User: The target is a HutD family protein from Erwinia, and the sequence may be one domain of it.
Target sequence: MKHFFAADKLPVSPWRNGGGETREIMVWPPDSADFSWRLSIATLSQDGVFSSFPGVDRIITLVSGADVTLSSPHWQHHLQKGQPFAFAGEEQVFARLNGGVSQDFNLMTRRASHQATMILTDSAQQAPAGSSGVVYVLAGSWQVGGRVLQQSQGLWWHQHRPDFTPQHSGSLLLYAIIRCR
The binder is a minibinder of 73 residues.
Starting design: MADDRATPEEKAEILFILRFAMLAAASRDPELFESAREALKRYFRRFSSGDPFIRSAEALLESFFEELRNRDR

Predicted structure:
């Protein structure tokens, strides 16, 4: 199964507090109240807290806008564009925007059943056979099977083997693999 | 939302942000404190000034602000 997506075509869910919005890419499995893994893009427009997700591991990556300072009682992290940052979903996290609006790419996995890795790459990649994962174009363009993806477009897959090739120097891709434990 | 009492979910988020204001005051982190304070003020503007929960949250925030300003206490 393969699904192409574009950020500007995703359904938008504004937050109750008015501080941002979420664009859901997918939830796996679709029928479950409890997801095994979930992909979304969050737009942060005000300082505020992240929701807590007990039993969930998170990888977030800033994809647009100014840097964000994340604070937990136990750590502080400067979130820079294109650098994936992993943390436990139980963490109490406050986000401080260092400029206007910022967007981040969110990958969540149920800790008991799944784990993920995410990298930023400028090189051709081939996903492992039978894998699940996602790519999201951060800069330039990328050939994915028979399609060319532009900035803010991506592909997620389940039990497949896609490959990805940059079309020019300076092309950047977020690339994640989700594995069963 | 007519006549704007905070819901249980809104109360939980306010308490969560208040925790960051408290931690910032205790650790003398004025940037985190001001950020948490501004986030809370956006919430406070959305509700009736007569909501007892909001009044209590405002008073608690003010006490953390005094703690930040009064290092020797």
């Amino acid at each position: 199964m393969k699904h192409f997506f574009a950020a500007d075509k995703l359904p938008v869910s504004p937050w109750r507090n008015g501080g941002g919005e979420t664009r859901e890419i997918m939830v796996w499995p679709p029928d479950s109240a409890d997801f095994s893994w979930r992909l979304s893009i969050a737009t942060l427009s005000q300082d505020g807290v992240f929701s807590s997700f007990p039993g969930v591991d998170r990888i977030i990556t800033l994809v647009s806008g100014a840097d964000v300072t994340l604070s937990s009682p136990h750590w502080q992290h400067h979130l820079q564009k294109g650098q994936p940052f992993a943390f436990a979903g139980e963490e109490q996290v406050f986000a401080r925007l260092n400029g206007g609006v910022s967007q981040d790419f969110n990958l969540m996995t149920r800790r008991a059943s799944h784990q993920a890795t995410m990298i930023l790459t400028d090189s051709a990649q081939q996903a492992p056979a039978g894998s699940s994962g996602v790519v999201y174009v951060l800069a330039g363009s990328w050939q994915v099977g028979g399609r060319v993806l532009q900035q803010s477009q991506g592909l997620w897959w389940h039990q497949h083997r896609p490959d990805f090739t940059p079309q020019h120097s300076g092309s950047l891709l977020l690339y994640a693999i989700i594995r069963c434990r | 939302m007519a006549d704007d009492r905070a819901t249980p979910e809104e109360k939980a988020e306010i308490l969560f942000i208040l925790r960051f204001a408290m931690l910032a005051a205790a650790s003398r982190d004025p940037e985190l404190f001001e950020s948490a304070r501004e986030a809370l003020k956006r919430y406070f503007r959305r509700f009736s000034s007569g909501d007892p929960f909001i009044r209590s949250a405002e008073a608690l925030l003010e006490s953390f602000f005094e703690e930040l300003r009064n290092r020797d206490r």
Every structure and every verdict on binding here is computed, with no laboratory measurement behind it.

User: The first variant has tyrosine in place of Phe20. Phe20 is in the binder's helix 1 and touches the target's Val49, Ser71, Ser72, Pro73, Gln92, Val93 and Phe94. Does the variant gain or lose affinity for the target?

Model: It is predicted to lose affinity, so the starting design remains the current lead. The model doesn't place Tyr20 reliably, so its new contacts can't be read. The two side chains are both aromatic and differ by one hydroxyl, so a likely reason is that the added polar group sits poorly among nonpolar target residues such as Val49, Pro73 and Phe94.

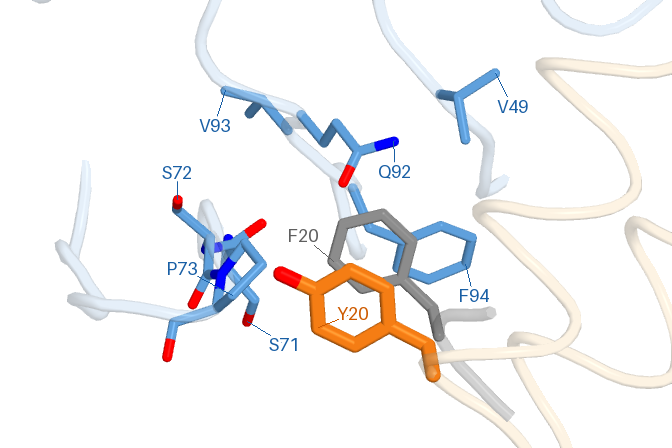
Tyrosine in place of the binder's Phe20, with the old side chain in gray, the new one in orange and target residues including Val49, Pro73 and Phe94 in blue. Here and below, any dashes link polar atoms that lie close in one sampled model; the description keeps to bonds found in a majority of the models.

User: The next variant carries three mutations in helix 2: methionine in place of Arg42, arginine in place of Tyr43 and aspartate in place of Arg46. Arg42 hydrogen-bonds to the target's Gln46 and to the backbone of its Asp47. Tyr43 rests against the target's Asn17, and Arg46 makes only slight contact with Arg16 and Asn17. I'm deciding whether to order it. Does it bind better or worse than the current lead?

Model: Worse; binding is predicted to drop, and none of the three is carried forward. No dependable placement comes out for the new side chains. Methionine can't replace the hydrogen bonds of Arg42's side chain, which probably matters. Still, the three mutations came together, so the loss can't be pinned on any one of them. That includes Asp46, whose negative charge might have been expected to suit the target's Arg16.

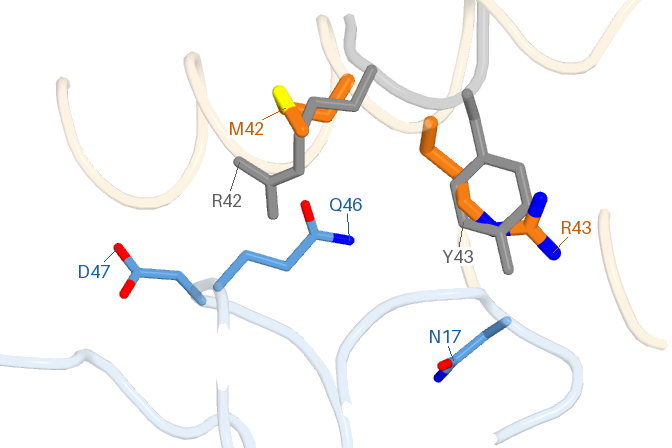
Methionine in place of Arg42 and arginine in place of Tyr43, drawn with the target's Asn17, Gln46 and Asp47.

User: Now back to the current lead, with asparagine in place of Phe20 and tryptophan in place of Ser35. Phe20 has the broad set of contacts already described, centred on Phe94 and its neighbours. Ser35, in helix 2, hydrogen-bonds to the target's Asp47 and also touches Phe94 and Arg96. Does the pair favour binding or disfavour it?

Model: The pair is predicted to disfavour it, and the current lead stays as it was. Neither new side chain is positioned with any confidence. Asparagine is polar where Phe20 was nonpolar, and tryptophan is far bulkier than serine, so either could do harm. This variant alone can't say which does.

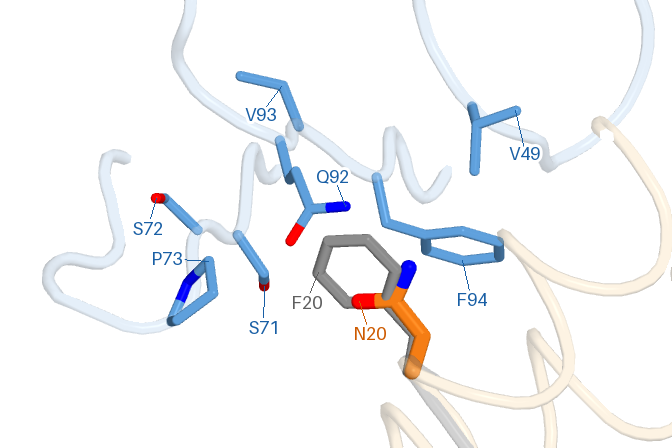
Asparagine in place of Phe20, laid onto the earlier design's pose, with target residues including Val49, Pro73 and Phe94.

User: Then take asparagine in place of Phe20 alone, leaving Ser35 untouched. Does that strengthen the binding of the binder to the target?

Model: No, binding is predicted to get weaker, and Phe20 is kept. Again the model gives no trustworthy position for Asn20. This variant does isolate the mutation: asparagine at position 20 is enough to lower the prediction. The likely reason is the swap of a large nonpolar side chain for a smaller polar one beside Phe94 and Pro73. What tryptophan does at position 35 is still unknown.

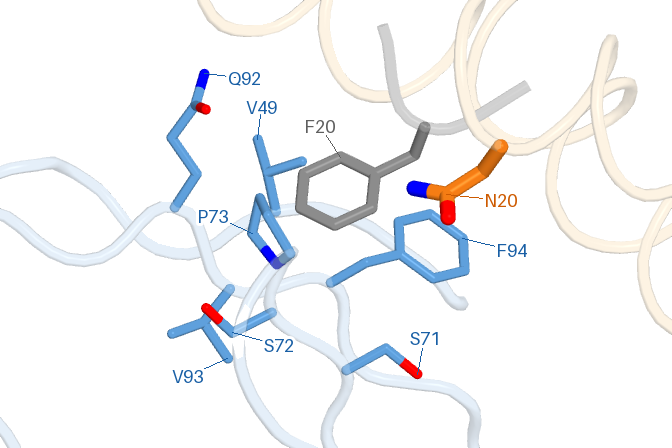
Asparagine in place of Phe20 as a single mutation, with target residues including Ser71, Pro73 and Phe94.

User: Next is glutamine in place of Glu13, in helix 1. Glu13 hydrogen-bonds to the target's Asn17 and touches Val49. Would this be considered an affinity-maturing change?

Model: Yes, it is predicted to mature affinity, and the variant becomes the current lead. Gln13 keeps the contact with Val49 but loses the hydrogen bond to Asn17. Elsewhere, the side chain of the binder's Glu9 now hydrogen-bonds to the backbone of the target's Ser52, and Phe16 reaches Pro73 and Phe94. Against that, Phe20 loses Ser72 and Pro73, and Leu23 loses Pro73. With gains and losses this mixed, the contacts don't really explain the improvement. Glutamine removes a negative charge at similar size, but nothing shows that this is the cause.

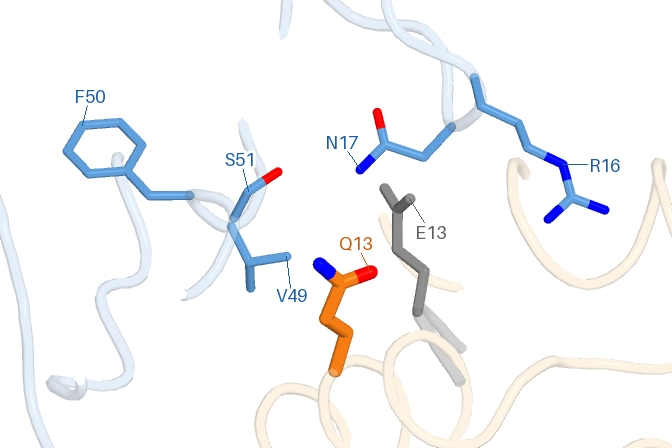
Glutamine in place of Glu13, with target residues including Asn17, Val49 and Ser51.

User: Starting from that lead, consider methionine in place of Phe20, which now touches the target's Ser71 and Phe94. True or false: this strengthens binding to the target.

Model: True, binding is predicted to improve, and Met20 is carried forward. It touches Ser71, Ser72 and Pro73. Nearby, the binder's Leu23 regains Pro73, while Leu32 and Ser35 both touch Phe94, though Leu32 gives up Arg96. Methionine is nonpolar and flexible, which probably lets it adapt to this surface. That agrees with the poorer predictions for the more polar tyrosine and asparagine at the same position.

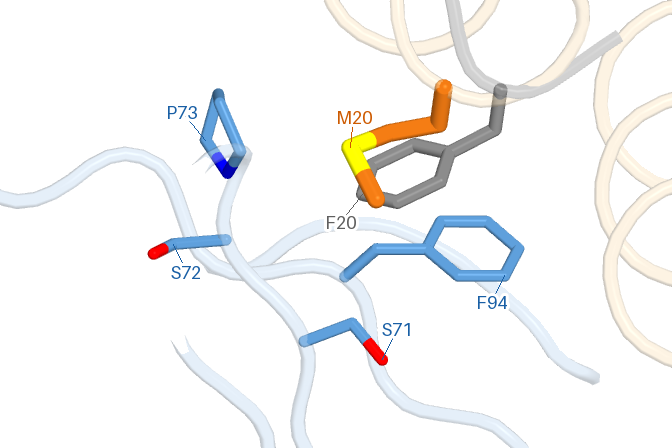
Methionine in place of Phe20, with the target's Ser71, Ser72, Pro73 and Phe94.

User: Now proline in place of Phe16, also in helix 1. Phe16 touches the target's Val49, Pro73, Gln92, Val93 and Phe94. Does this variant gain or lose affinity?

Model: It is predicted to lose affinity, and by a large margin, so Phe16 stays. No reliable arrangement emerges for Pro16. Proline is a poor fit inside a helix, and it also removes the aromatic side chain that covers much of this nonpolar patch. Either effect could contribute to a drop this large.

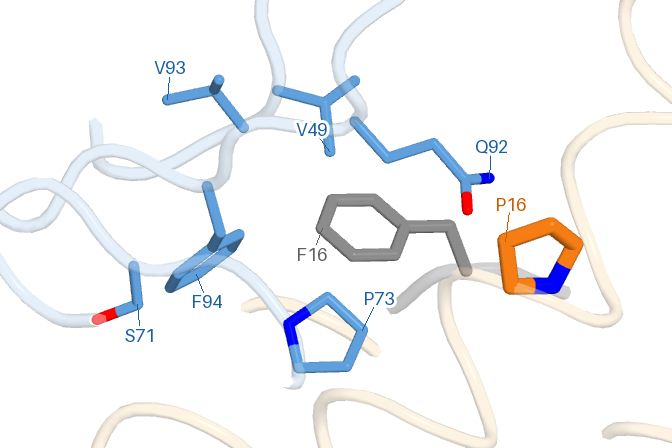
Proline in place of Phe16, laid onto the earlier design's pose, with target residues including Val49, Pro73 and Phe94.

User: What about aspartate in place of Ser35? In the current lead, Ser35 hydrogen-bonds to the target's Asp47 and touches Phe94 and Arg96. If I were deciding whether to order this one, would it bind better or worse?

Model: Worse; binding is predicted to drop sharply, and Ser35 is retained. The model can't settle where Asp35 goes. The probable problem is charge: the mutation sets a negative side chain near the target's own negative Asp47. The target's Arg96 is close by too, but any attraction to it evidently doesn't rescue the prediction.

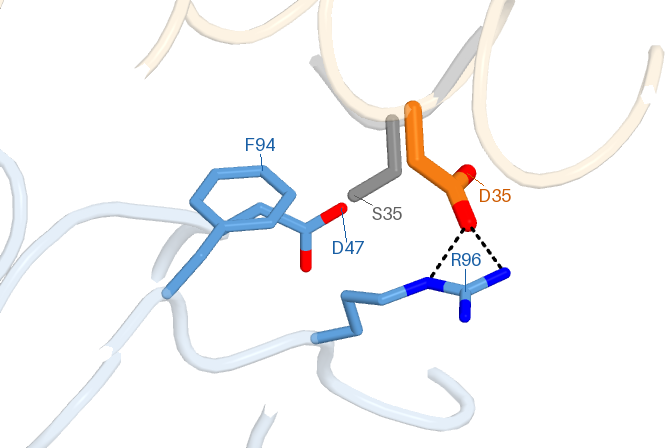
Aspartate in place of Ser35, with the target's Asp47, Phe94 and Arg96.

User: Here are two neighbouring mutations in helix 2: tyrosine in place of Arg42 and phenylalanine in place of Tyr43. Arg42 holds its hydrogen bonds to Gln46 and the backbone of Asp47, while Tyr43 lies only loosely against Asn17 and Val49. Does the pair favour binding or disfavour it?

Model: The predictions say it disfavours binding, so both original residues are kept. Tyr42 moves onto the target's Asn17, and Phe43 has no lasting contact with the target. The binder's Ser35 gains contact with Asp47, but Met20 loses Ser72 and Pro73, and Arg46 loses Arg16. The missing hydrogen bonds of Arg42 are a plausible cause, though the two mutations were not separated.

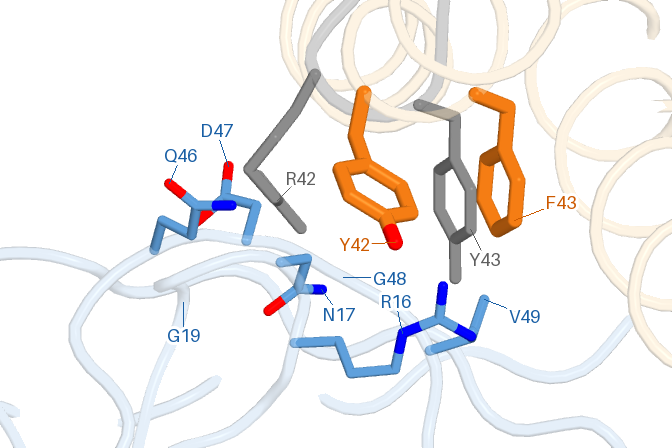
Tyrosine in place of Arg42 and phenylalanine in place of Tyr43, with target residues including Asn17, Gln46 and Asp47.

User: Another pair, this time in helix 1: threonine in place of Glu10 and valine in place of Phe16. Glu10 forms a salt bridge with the target's Arg16, and Phe16 covers Val49, Pro73, Gln92, Val93 and Phe94. Does this strengthen the binding?

Model: No, binding is predicted to get much weaker, and neither mutation is kept. The new side chains have no clear placement. Threonine carries no charge to pair with Arg16, and valine is nonpolar but much smaller than phenylalanine. Both losses could matter, and their shares can't be told apart.

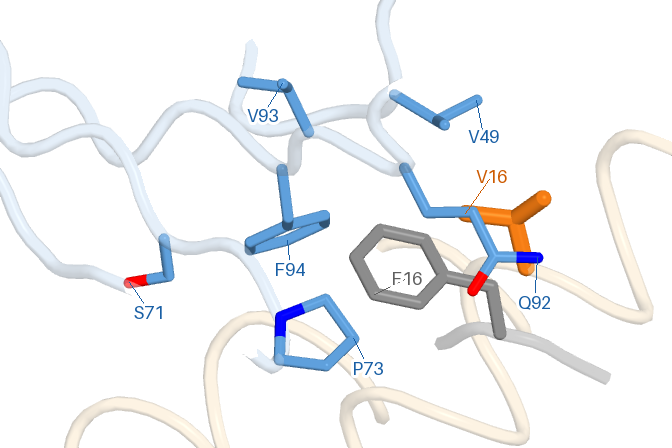
Valine in place of Phe16, with target residues including Val49, Pro73 and Phe94.

User: Consider tryptophan in place of Leu32, in helix 2, where the leucine touches the target's Phe94. Would that be an affinity-maturing change?

Model: No, it is predicted to erode affinity, and Leu32 remains. Trp32 actually touches more of the target: Thr69, Phe94 and Arg96. Meanwhile, Met20 loses Ser72 and Pro73, and Leu23 loses Pro73. The bulk of tryptophan may be disturbing its neighbours, so that its own extra contacts don't pay off.

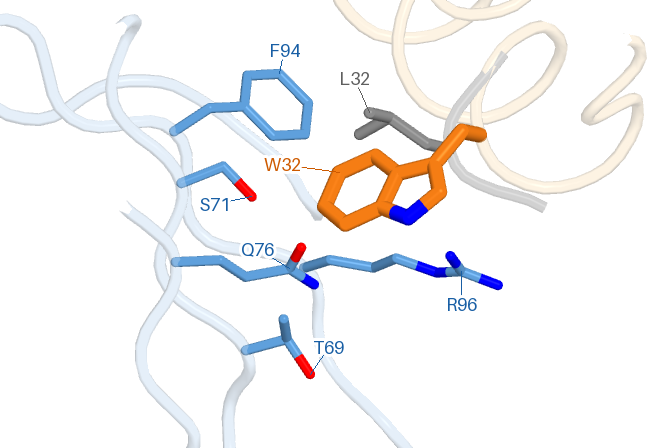
Tryptophan in place of Leu32, with target residues including Thr69, Phe94 and Arg96.

User: Next, three mutations together: histidine in place of Arg5, in the loop before helix 1, then proline in place of Glu9 and lysine in place of Leu23, both in helix 1. Arg5 lies near the target's Arg16 with slight contact, Glu9 is similarly loose against Ser51 and Ser52, and Leu23 rests on Pro73. True or false: this strengthens binding.

Model: False; binding is predicted to get far weaker, and all three are dropped. None of the replacements can be located with confidence. Proline may disturb helix 1, and lysine puts a charge where a nonpolar leucine met Pro73. Because the mutations came as a set, the blame can't be divided.

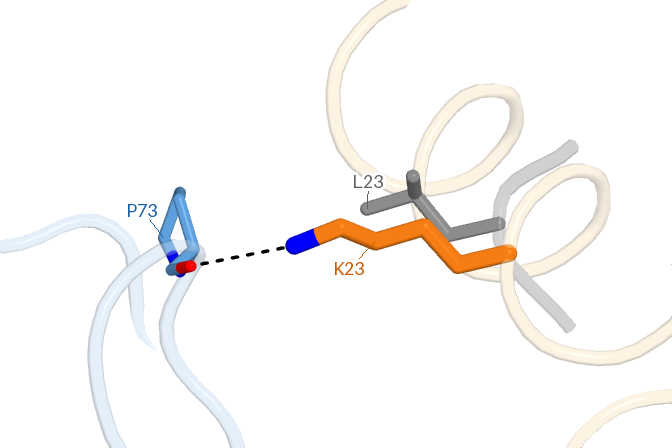
Lysine in place of Leu23, with the target's Pro73.

User: Now two mutations in helix 2: arginine in place of Glu31 and isoleucine in place of Arg46. Glu31 makes only slight contact with the target's Arg96. Arg46 touches Arg16 and Asn17, with its positive charge close to that of Arg16. Does this variant gain or lose affinity?

Model: It is predicted to gain affinity, and both mutations enter the current lead. Ile46 still touches Arg16 and Asn17, and the binder's Phe47 now reaches Arg16 as well, while Met20 loses Pro73. Taking a positive charge away from Arg16 probably helps. Arg31, however, brings a positive charge close to the target's Arg96, so its own contribution is doubtful, and the pair was never split.

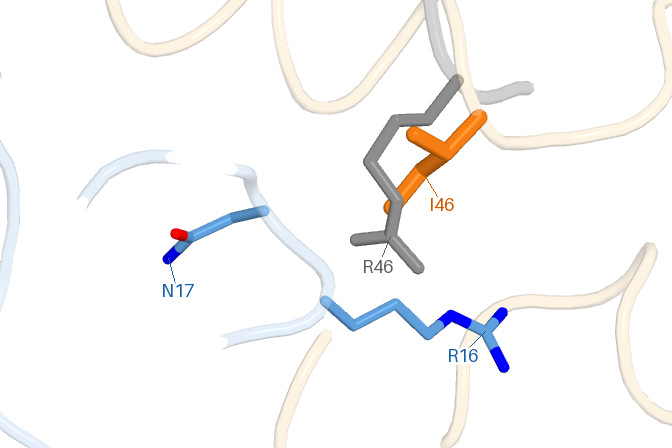
Isoleucine in place of Arg46, with the target's Arg16 and Asn17.

User: The following variant has methionine in place of Asp3, in the loop before helix 1, leucine in place of Met20, and valine in place of Ala39, in helix 2. The backbone of Asp3 hydrogen-bonds to the target's Arg16, Met20 lies lightly over Ser71, Ser72, Pro73 and Phe94, and Ala39 touches Phe94. Would it be better or worse to order than the current lead?

Model: Better; binding is predicted to improve, and all three are carried forward. Met3 has no lasting target contact, so that hydrogen bond is gone. Leu20 settles on Ser71 and Phe94, and Val39 touches Asp47 and Gly48 as well as Phe94. Glu9 again hydrogen-bonds to the backbone of Ser52. Valine's larger nonpolar side chain may account for part of the gain, but the three came together.

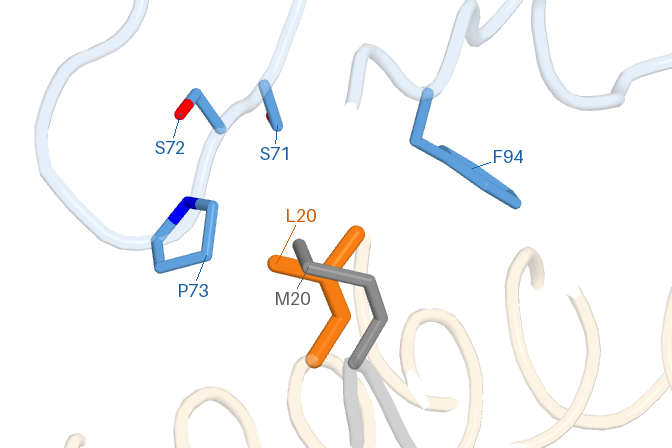
Leucine in place of Met20, with the target's Ser71, Ser72, Pro73 and Phe94.

User: What if methionine goes back in place of Leu20, with everything else in the current lead unchanged? Leu20 touches Ser71 and Phe94. Does that favour binding or disfavour it?

Model: Neither, it seems; predicted binding is about the same, so Leu20 stays. Met20 touches Ser72 and Pro73 in addition to Ser71 and Phe94, and the binder's Ala36 gains Phe94. Both side chains are nonpolar and similar in size, which probably explains the tie. It also suggests that leucine at this position was not the main source of the previous gain.

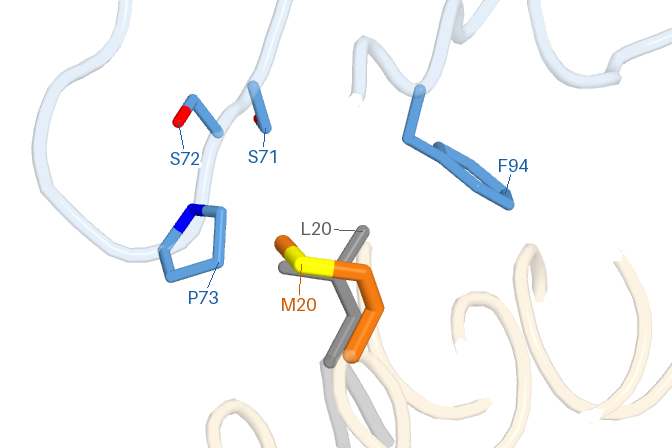
Methionine in place of Leu20, with the target's Ser71, Ser72, Pro73 and Phe94.

User: And methionine in place of Leu20 combined with glutamine in place of Arg19, in helix 1, and arginine in place of Ser63, in helix 3? Arg19 touches the target's Pro73, and Ser63 has no lasting contact with the target. Does this strengthen binding?

Model: No, binding is predicted to stay about the same, and the current lead is unchanged. Gln19 still touches Pro73, Arg63 remains without steady contact, and Met20 touches Ser71, Ser72 and Pro73. Ala36 gains Phe94, while Glu10 loses some contact with Arg16. The main contacts at the mutated positions largely persist, which fits a flat result.

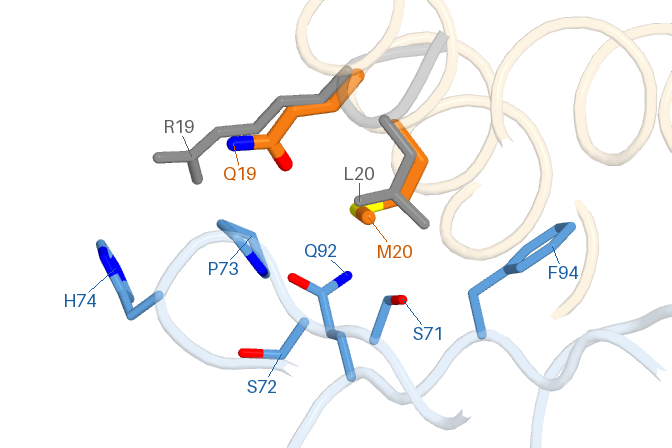
Methionine in place of Leu20 and glutamine in place of Arg19, with target residues including Ser71, Pro73 and Phe94.

User: Which design is the best overall, then?

Model: It is the one with methionine at 3, glutamine at 13, leucine at 20, arginine at 31, valine at 39 and isoleucine at 46. It is predicted to bind far better than the starting design, and its modelled interface is well defined.
Best design: MAMDRATPEEKAQILFILRLAMLAAASRDPRLFESAREVLKRYFRIFSSGDPFIRSAEALLESFFEELRNRDR

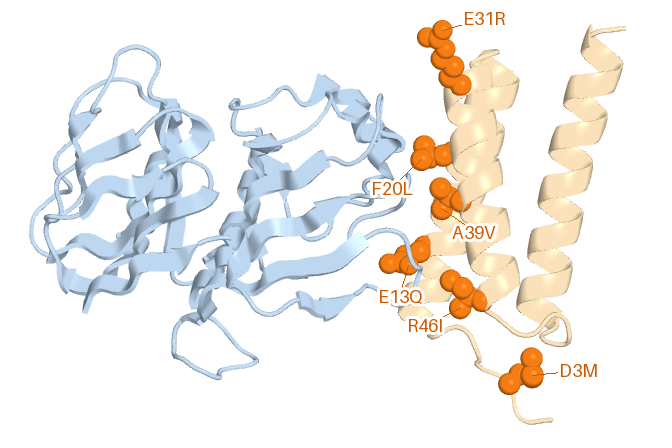
The whole complex of the best design, with the target in pale blue, the binder in pale orange and the side chains that differ from the start as orange spheres.

User: So what does this target want from a binder?

Model: The predictions favor a nonpolar centre with polar contacts around it. At the centre, Phe16, Leu20, Leu23 and Leu32 gather around the target's Pro73 and Phe94, while Gln13 and Ile17 cover Val49. Position 16 seems to need its large aromatic side chain: proline fared far worse, as did valine, though valine came with a change at Glu10. Position 20 favors flexible nonpolar residues, with leucine and methionine about equal, phenylalanine behind methionine, and tyrosine and asparagine poor. Leucine suits position 32 better than tryptophan does.

Around that centre, Ser35 hydrogen-bonds to Asp47, and aspartate there is strongly disfavoured. Arg42 reaches Gln46 and the backbones of Asn17 and Asp47, and both variants that replaced it were predicted to be weaker, although Tyr43 changed each time too. Glu10 pairs with the target's Arg16, a sensible charge match that was never tested alone. Valine at 39 and isoleucine at 46 appear in improved variants, but always with other mutations, so their credit is provisional.

What the predictions advise against is polar groups at position 20, negative charge beside Asp47, and proline within helix 1, most clearly at position 16. They also caution against judging by contacts alone: Gln13 gave up a hydrogen bond and was still favored, while Trp32 gained contacts and was not.